# Substitutions in a minibinder against spheroidene monooxygenase

The target is spheroidene monooxygenase from Alphaproteobacteria: MAQGMHDWIVFHRVRFATPINGTGAPLPGPAGATCWRFYPASPLGPDGMRTNVSAEWGGFGLYPSREAAEEVFAAPERHLPFLAEAEEAYHLLLVPYAHRGQVNWRGSVLDGETLAVAPEDPKGPLVVFTSAGYDNPGPEDVPRIKTFLREVDNVVSYYGTLPGNLRRAVYSGPGVDGHDGMTVSLWRSDAAMLAAAYKDGHHRDQMEYQRDPGHFDRSSFTRARVLSSLGSWDGADPVAELAS

The starting design is a 94-residue minibinder: MTKAEKIIEKIVLEVSKKRYPDKKMKINDPGSKNYIKDVQIGKNTKYKDKWAVTVEYKIGDKTEYQQLWIRKNEKGIWIVYDKAGEKIIQFDYN

A model of the two together, with the target as the first chain:
């Protein structure tokens, strides 16, 4: 009962041989996903906005059952044809155990969607998804979007200095009804993640859901436990290296 | 197709003239060397008179994209911005 009543996540990070432009058609997800968010990790251009062109892409699918998630996780290349173009890929089977905020991951722009989280929380490494979105943005939103994008890059750079942060990336791209983005951070433990959140005031503000109306229309903070890992990210499997 | 969507397509045609002044392009004209393959119009029921538009161009064998933010102000003027918020052009459509 409880297992079948929560979402399952498979995270993917992929490095392609050549950069792919994310402005056009999306890279499609598995047929079994109830949600698919997969975007380039692109730099800021001269205009202060993401270029949407990158060789590195990342994101996730949501699944209604462990079996559906494991089918994709066990053989990602069967479900993600674009992996034929990959030089490197990394996959995490995840179970969300905490979620705060509103998302439109299933295409809804209603008053917030939530994730159904697992009732149990096994110990170990975790992924934090910090998401942000804008509902039908326009030129009046550009100053606050540019401010946010700079602050996200600053936070991700800070995470890269922390020994408890194993990997980090920012994925974002255009959506049909706006612009979607998320910071993905992989931590060796909850304690390491929480220490980073509380030691730096502006990073604490980013990890508390953004209630400041100057930055986003929607924001969320999701913690997910790593159950399994497959492949490599920058030449290694940081979860397997923990080997505990 | 709604009245607003028909106006947005006219706007995209004018924007394409500014972007590719040596080409005359039609929407969904795959027999041509250069054409507008698709106009994706985002909708959000929360905001009236605002649109996010992605234009897909075919220029010879190449595919190019342009992102636009379009709004209609209270005077009925349609204003077109690039994704960085810079005004490209404006129109008064009756």
């Amino acid at each position: 009962m409880a297992q079948g009543m929560h979402d399952w996540i498979v995270f993917h990070r992929v490095r392609f041989a050549t950069p792919i432009n994310g402005t056009g058609a999306p890279l499609p997800g598995p047929a079994g996903a109830t949600c698919w968010r997969f975007y380039p990790a692109s730099p800021l251009g001269p205009d202060g906005m993401r270029t949407n062109v990158s060789a590195e892409w990342g994101g996730f699918g949501l699944y209604p059952s462990r079996e559906a998630a494991e089918e994709v996780f066990a053989a990602p290349e069967r479900h993600l044809p674009f992996l034929a173009e990959a030089e490197e890929a990394y996959h995490l089977l995840l179970v969300p155990y905490a979620h705060r905020g509103q998302v439109n991951w299933r295409g809804s722009v209603l008053d917030g969607e939530t994730l159904a989280v697992a009732p149990e929380d096994p110990k170990g490494p975790l992924v934090v998804f910090t998401s942000a979105g804008y509902d039908n943005p326009g030129p009046e939103d550009v100053p606050r979007i540019k401010t946010f994008l700079r602050e996200v890059d600053n936070v991700v750079s800070y995470y890269g200095t922390l020994p408890g942060n194993l990997r980090r990336a920012v994925y974002s791209g255009p959506g049909v009804d706006g612009h979607d983005g998320m910071t993905v951070s992989l931590w060796r433990s909850d304690a390491a993640m929480l220490a980073a959140a509380y030691k730096d005031g502006h990073h604490r503000d980013q990890m508390e859901y953004q209630r400041d109306p100057g930055h986003f229309d929607r924001s969320s903070f999701t913690r997910a436990r790593v159950l399994s890992s497959l492949g490599s990210w920058d030449g290694a499997d940081p979860v397997a290296e923990l080997a505990s | 197709m709604t009245k607003a969507e028909k106006i947005i397509e006219k706007i995209v045609l004018e924007v394409s003239k500014k972007r590719y002044p040596d080409k005359k392009m039609k929407i969904n004209d795959p027999g041509s060397k250069n054409y507008i393959k698709d106009v994706q119009i985002g909708k959000n029921t929360k905001y009236k008179d605002k649109w996010a538009v992605t234009v897909e161009y075919k220029i010879g064998d190449k595919t190019e994209y342009q992102q636009l933010w379009i709004r209609k102000n209270e005077k009925g003027i349609w204003i077109v911005y690039d994704k960085a918020g810079e005004k490209i052009i404006q129109f008064d459509y009756n």

The site comprises target loops around T23, D47–N52, D135–G138 and P174–D177, plus a helical stretch including P139, E140 and V142. The starting binder faces it mainly with its sheet and adjoining loops. All structures and outcomes here are computed predictions, and none comes from an assay.

Substitutions are always in the binder. Each variant is built on and compared with the current lead, initially the starting design, and only improvements carry forward.

## The sheet face and nearby loops

Is Y to T at position 65 a gain or a loss for binding? It is a predicted loss. On strand 3, the tyrosine rests against target T23 and G24. Threonine is probably too short to cover that loop, although the variant yields no reliable pose to inspect.

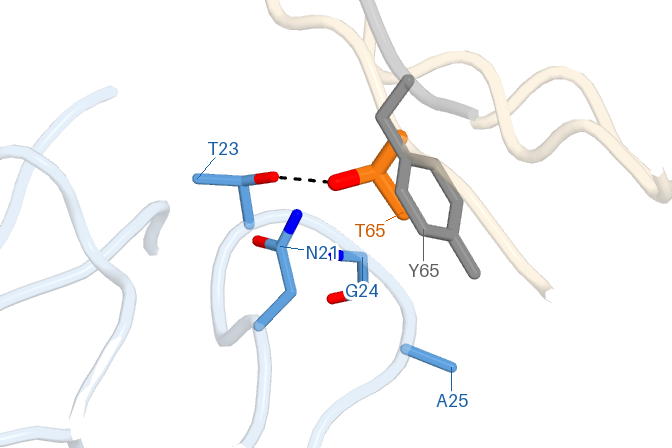
Y to T at position 65 near target T23 and G24, with the old side chain gray, the new one orange and target residues blue. Throughout, dashed lines are the polar contacts of just the one model drawn; a bond that most other predictions lack is treated as absent in the text.

What do Q to Y at position 67 and Y to F at position 81 do to target engagement? Weaker engagement is expected. Binder Q67, on strand 3, touches target T23 and hydrogen-bonds to N52, while binder Y81, on strand 4, lies against target P139. The variant cannot be placed confidently, and neither substitution can be blamed alone.

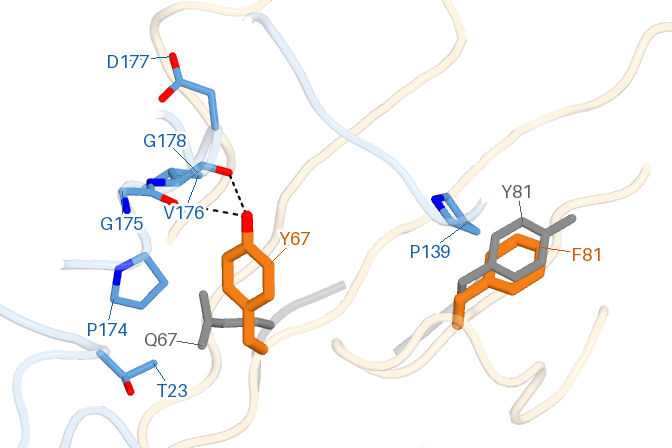
Q to Y at position 67 and Y to F at position 81, with target T23, P139 and P174–G178.

Is K to R at position 50 worth pursuing? Yes, it is predicted to bind better and becomes the current lead. This strand 2 residue keeps its salt bridge to target E140 and trades a backbone hydrogen bond with N136 for packing. Binder N44 also reaches target D177, and binder K46 pairs with target D135, so the benefit may be partly indirect.

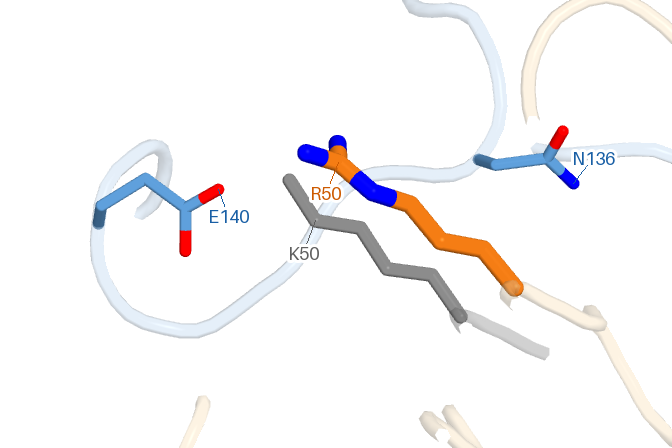
K to R at position 50, with target N136 and E140.

If the budget covers only improvements, does T to E at position 45 qualify? It doesn't; modelled binding is about flat. Neither residue holds a steady target contact from this loop position. Elsewhere, binder A52, Q67 and W69 gain contacts while those just acquired by N44 and K46 disappear, perhaps an even trade.

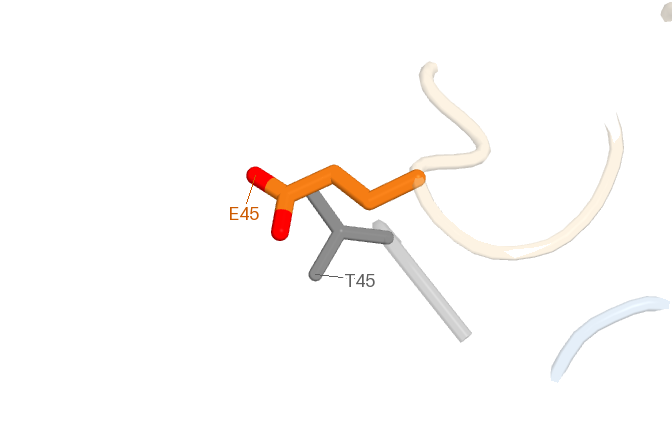
T to E at position 45, with no target residue close enough to draw.

## The loops on either side of the sheet

Is A to P at position 84 a favourable change? No, the prediction is strongly unfavourable. The alanine sits in a loop against target D47, and the variant finds no dependable pose. Proline restricts the backbone and removes its amide hydrogen, which may distort this loop.

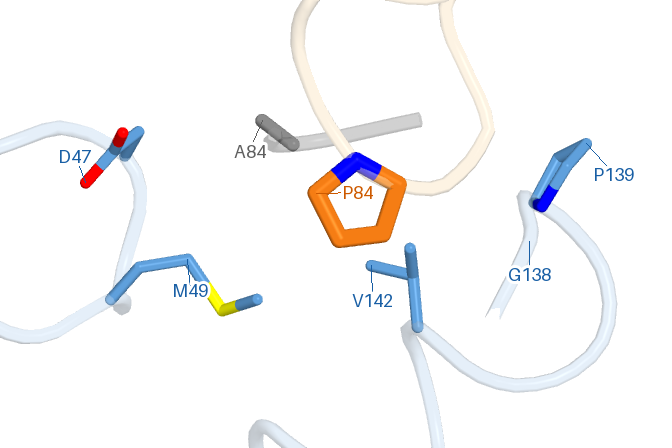
A to P at position 84, laid onto the earlier pose, near target D47, M49 and P139.

Is G to N at position 85 worth synthesizing for tighter binding? No, it is expected to bind far worse. The loop glycine only grazes target P139 and V142, and the variant's placement is uncertain. The position may need glycine's small size or backbone freedom.

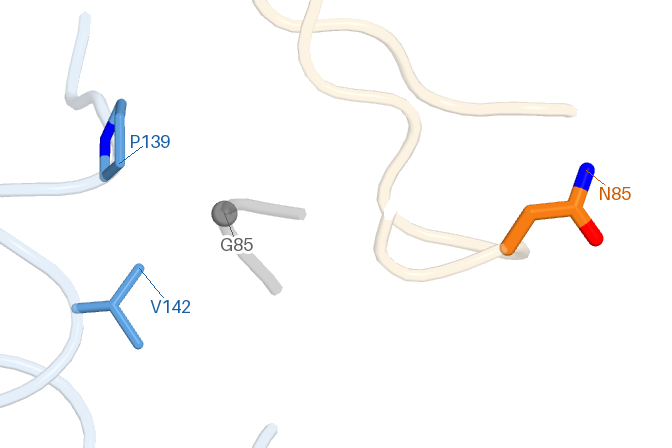
G to N at position 85, laid onto the earlier pose, with target P139 and V142.

Would K to N at position 46 be a gain or a loss? Seemingly a loss in predicted binding. The loop lysine lies against target D135 and forms a salt bridge with it, whereas the shorter, neutral asparagine makes no lasting contact. Charge may matter here, though the position 45 variant loses the same bridge without evident cost.

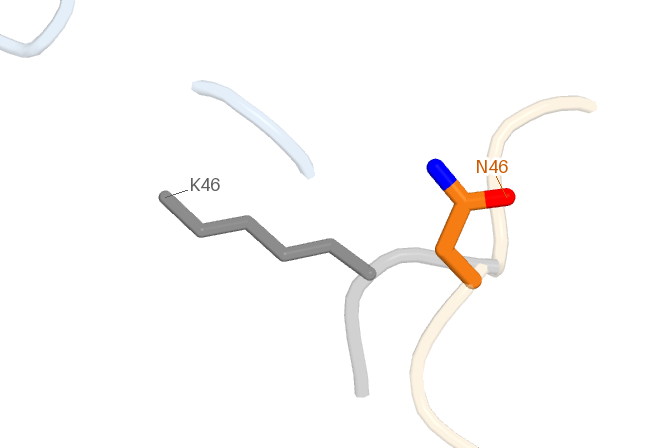
K to N at position 46, with the old binder laid onto the new pose and no target residue close enough to draw.

How does K to R at position 83 affect engagement? Little change is predicted. Both loop residues hydrogen-bond to the backbone of the target's R50. Arginine adds a salt bridge to target D47, and binder Y47 and R50 gain contacts, but binder A84 loses its packing against target D47. An extra salt bridge need not mean a better design.

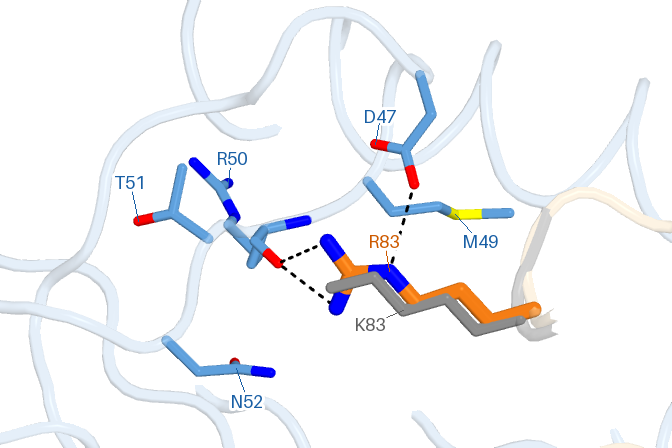
K to R at position 83, with target D47, R50 and N52.

## The central patch and its surroundings

Is W to Y at position 69 worth pursuing? No, computed binding is far worse. From strand 3, the tryptophan covers target P137, G138 and V142, while the tyrosine variant has no trustworthy pose. This largely nonpolar patch may accommodate tyrosine's hydroxyl poorly.

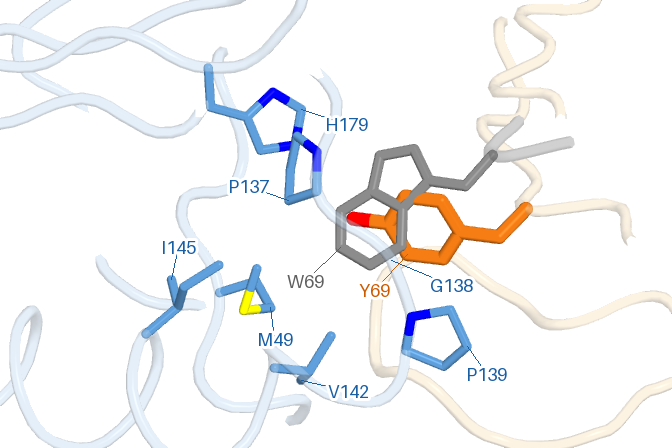
W to Y at position 69, with target P137, G138, P139 and V142.

Do N to R at position 44 and Y to M at position 81 earn a place in the budget? They don't; predicted binding goes down. In the current lead, loop residue N44 hydrogen-bonds to target D135 and, through its backbone, to D177, while also touching N136. Binder Y81 meets target P139. Neither replacement keeps a steady contact and the pose differs, so their effects cannot be separated.

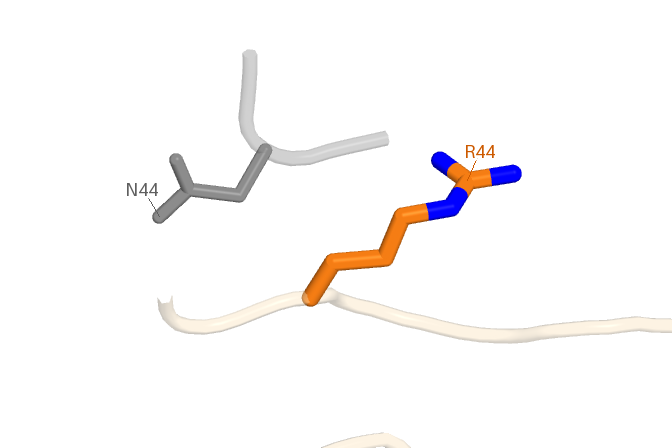
N to R at position 44, with the old binder laid onto the new pose and no target residue close enough to draw.

Are Q to Y at position 40 and Y to H at position 81 favourable together? No, they are modelled as unfavourable. Position 40, on strand 1, goes from brushing target G24 to brushing A25, and histidine still rests on target P139. These similar contacts do not explain the loss.

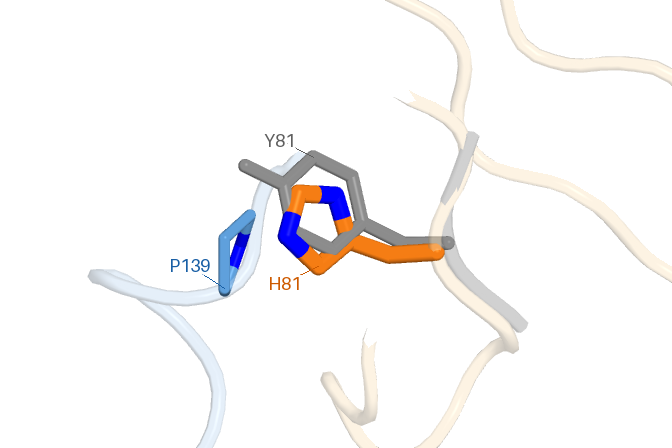
Y to H at position 81, with target P139.

Is W to F at position 69 worth synthesizing for tighter binding? Probably not; predicted binding looks unchanged. Phenylalanine covers target P137, G138 and V142 as tryptophan does, and also meets P139 and V176, while other contacts come and go. Since it differs from tyrosine only by the hydroxyl, that group, rather than ring size, likely explains tyrosine's poor showing.

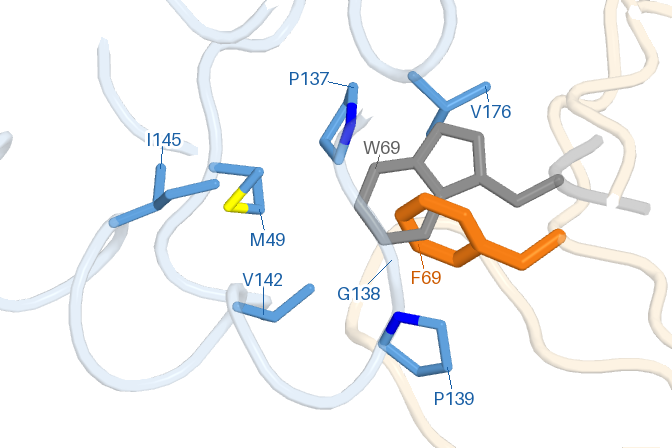
W to F at position 69, with target P137–P139, V142 and V176.

Are Y to N at position 47 and Q to I at position 67 a gain or a loss? Together they are a predicted loss. Binder loop position 47 gives up its light touch on target D135 and N136. Isoleucine stays against target T23 but cannot make glutamine's hydrogen bond to N52. Either substitution could be responsible.

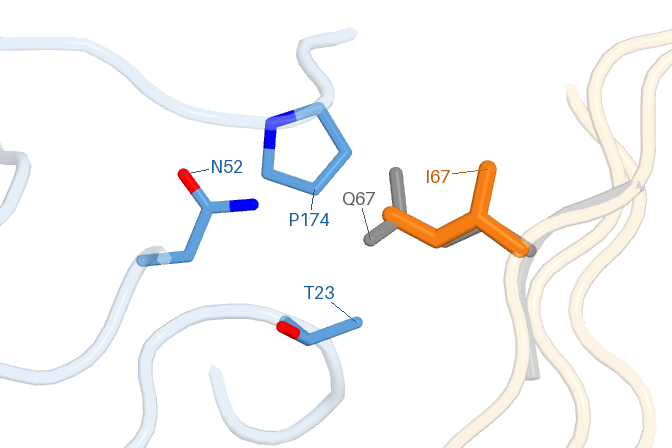
Q to I at position 67, with target T23, N52 and P174.

## The first two strands and the flanking loops

What follows from Q to R at position 40 with G to K at position 42? Much stronger engagement is predicted, and this variant becomes the current lead. The old strand 1 residues only skim target G24, V176 and D177. Now arginine forms a salt bridge with target D177 and hydrogen-bonds to the T23 backbone, while lysine lies against target D177 and bonds to its backbone.

The pose shifts: binder T45 gains hydrogen bonds to target N136 and binder A52 meets target V176, while binder N44 and K46 lose contacts. Long, positive side chains plausibly suit this acidic spot, but the credit belongs to the pair.

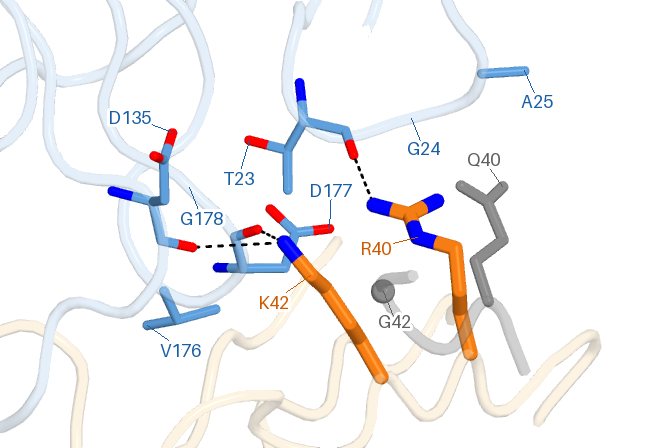
Q to R at position 40 and G to K at position 42, with target T23, V176 and D177.

Is I to Y at position 27 worth pursuing? Not for binding, which is computed to be about the same. Neither side chain engages the target steadily from this loop, which probably explains the indifference.

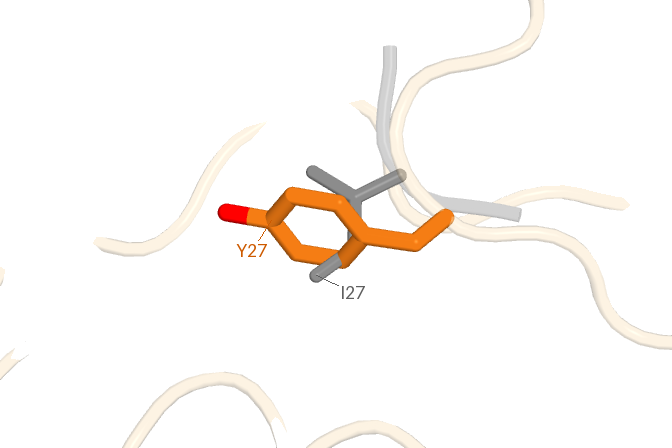
I to Y at position 27, with no target residue close enough to draw.

Does G to F at position 85 qualify as an improvement worth funding? It doesn't; predicted binding drops sharply. Where glycine hardly reaches the target, phenylalanine presses against its M49, Y134, P137 and V142. But the pose shifts, and despite new loop contacts, binder R40 and K42 lose their hold on target D177. As with asparagine, a side chain here seems incompatible with the preferred fit.

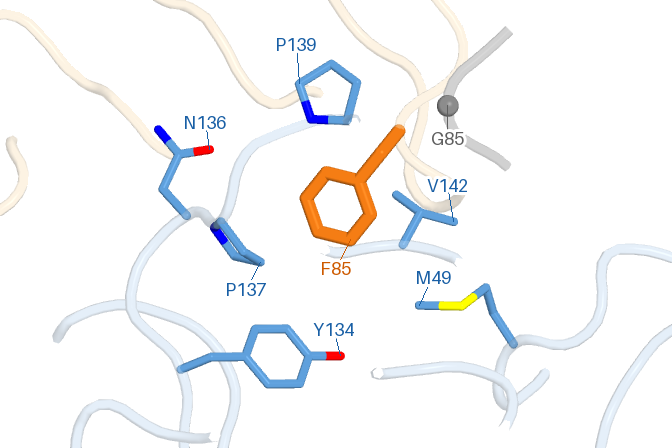
G to F at position 85, with target M49, Y134, P137 and V142.

Is R to L at position 50 a favourable change? Yes, it is predicted to be favourable, giving a new current lead. The salt bridge to target E140 gives way to nonpolar contact with P139. Binder N44 gains hydrogen bonds to the target backbone and binder K46 pairs with target D141, although binder R40 and R71 lose contacts with target T23 and P139, respectively. Both arginine and leucine may help through how they seat the neighbouring loop.

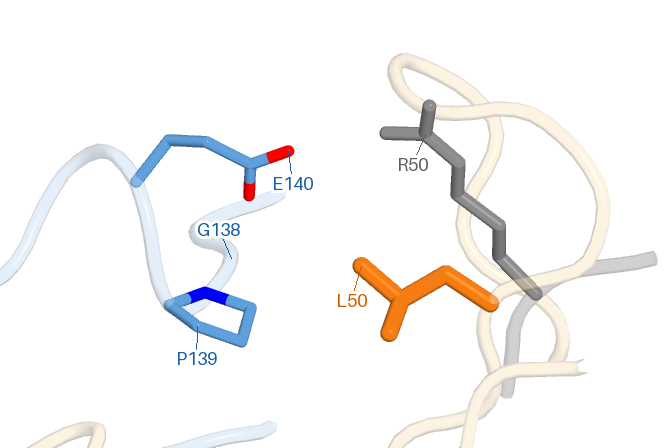
R to L at position 50, with target G138, P139 and E140.

Is N to D at position 44 worth synthesizing? No, it is expected to bind far worse. Asparagine hydrogen-bonds to the backbone of target N136 and P137, whereas aspartate only rests against N136. The likely reason is that aspartate's side chain cannot donate hydrogen bonds and brings negative charge to an acidic region.

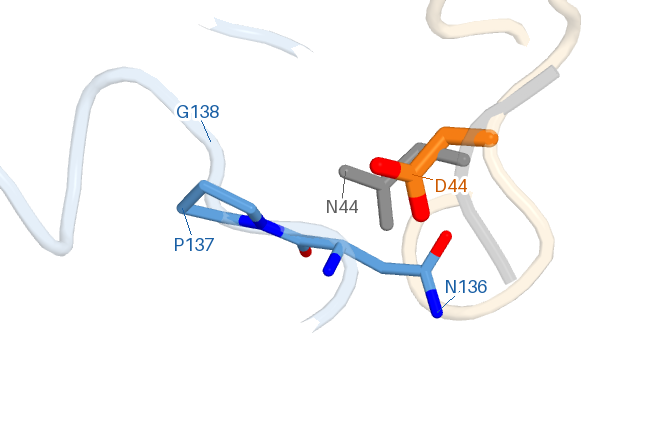
N to D at position 44, with target N136, P137 and G138.

## The whole interface

The best design carries R40, K42 and L50. It is predicted to bind far better than the start, with a confidently modelled interface.

Its sequence is: MTKAEKIIEKIVLEVSKKRYPDKKMKINDPGSKNYIKDVRIKKNTKYKDLWAVTVEYKIGDKTEYQQLWIRKNEKGIWIVYDKAGEKIIQFDYN

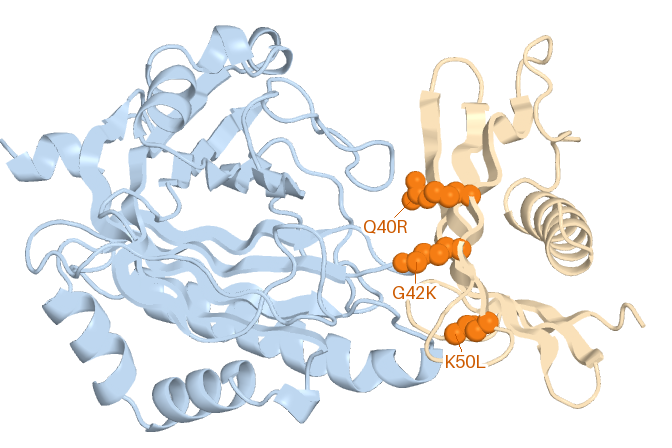
The final complex, with the target pale blue, the binder pale orange and side chains that differ from the start as orange spheres.

What does this target want from a binder? At the centre, the predictions favour tryptophan or phenylalanine at position 69 over target P137–V142, with L50 and Y81 against target P139. They also favour long, positive side chains together at positions 40 and 42, facing target D177.

Around these, they favour a hydrogen-bond donor, asparagine, at position 44, lysine at 46 near the target's aspartates, and tyrosine at 65 against target T23 and G24. Binder R71 pairs with target E140, and either lysine or arginine serves at position 83. The case for keeping binder Y47, Q67 and Y81 is less direct, since they change only in combinations.

The predictions argue against tyrosine at position 69, aspartate at 44, threonine at 65, asparagine at 46 and proline in place of A84. Position 85 is best left as glycine, even when a larger residue offers more contact.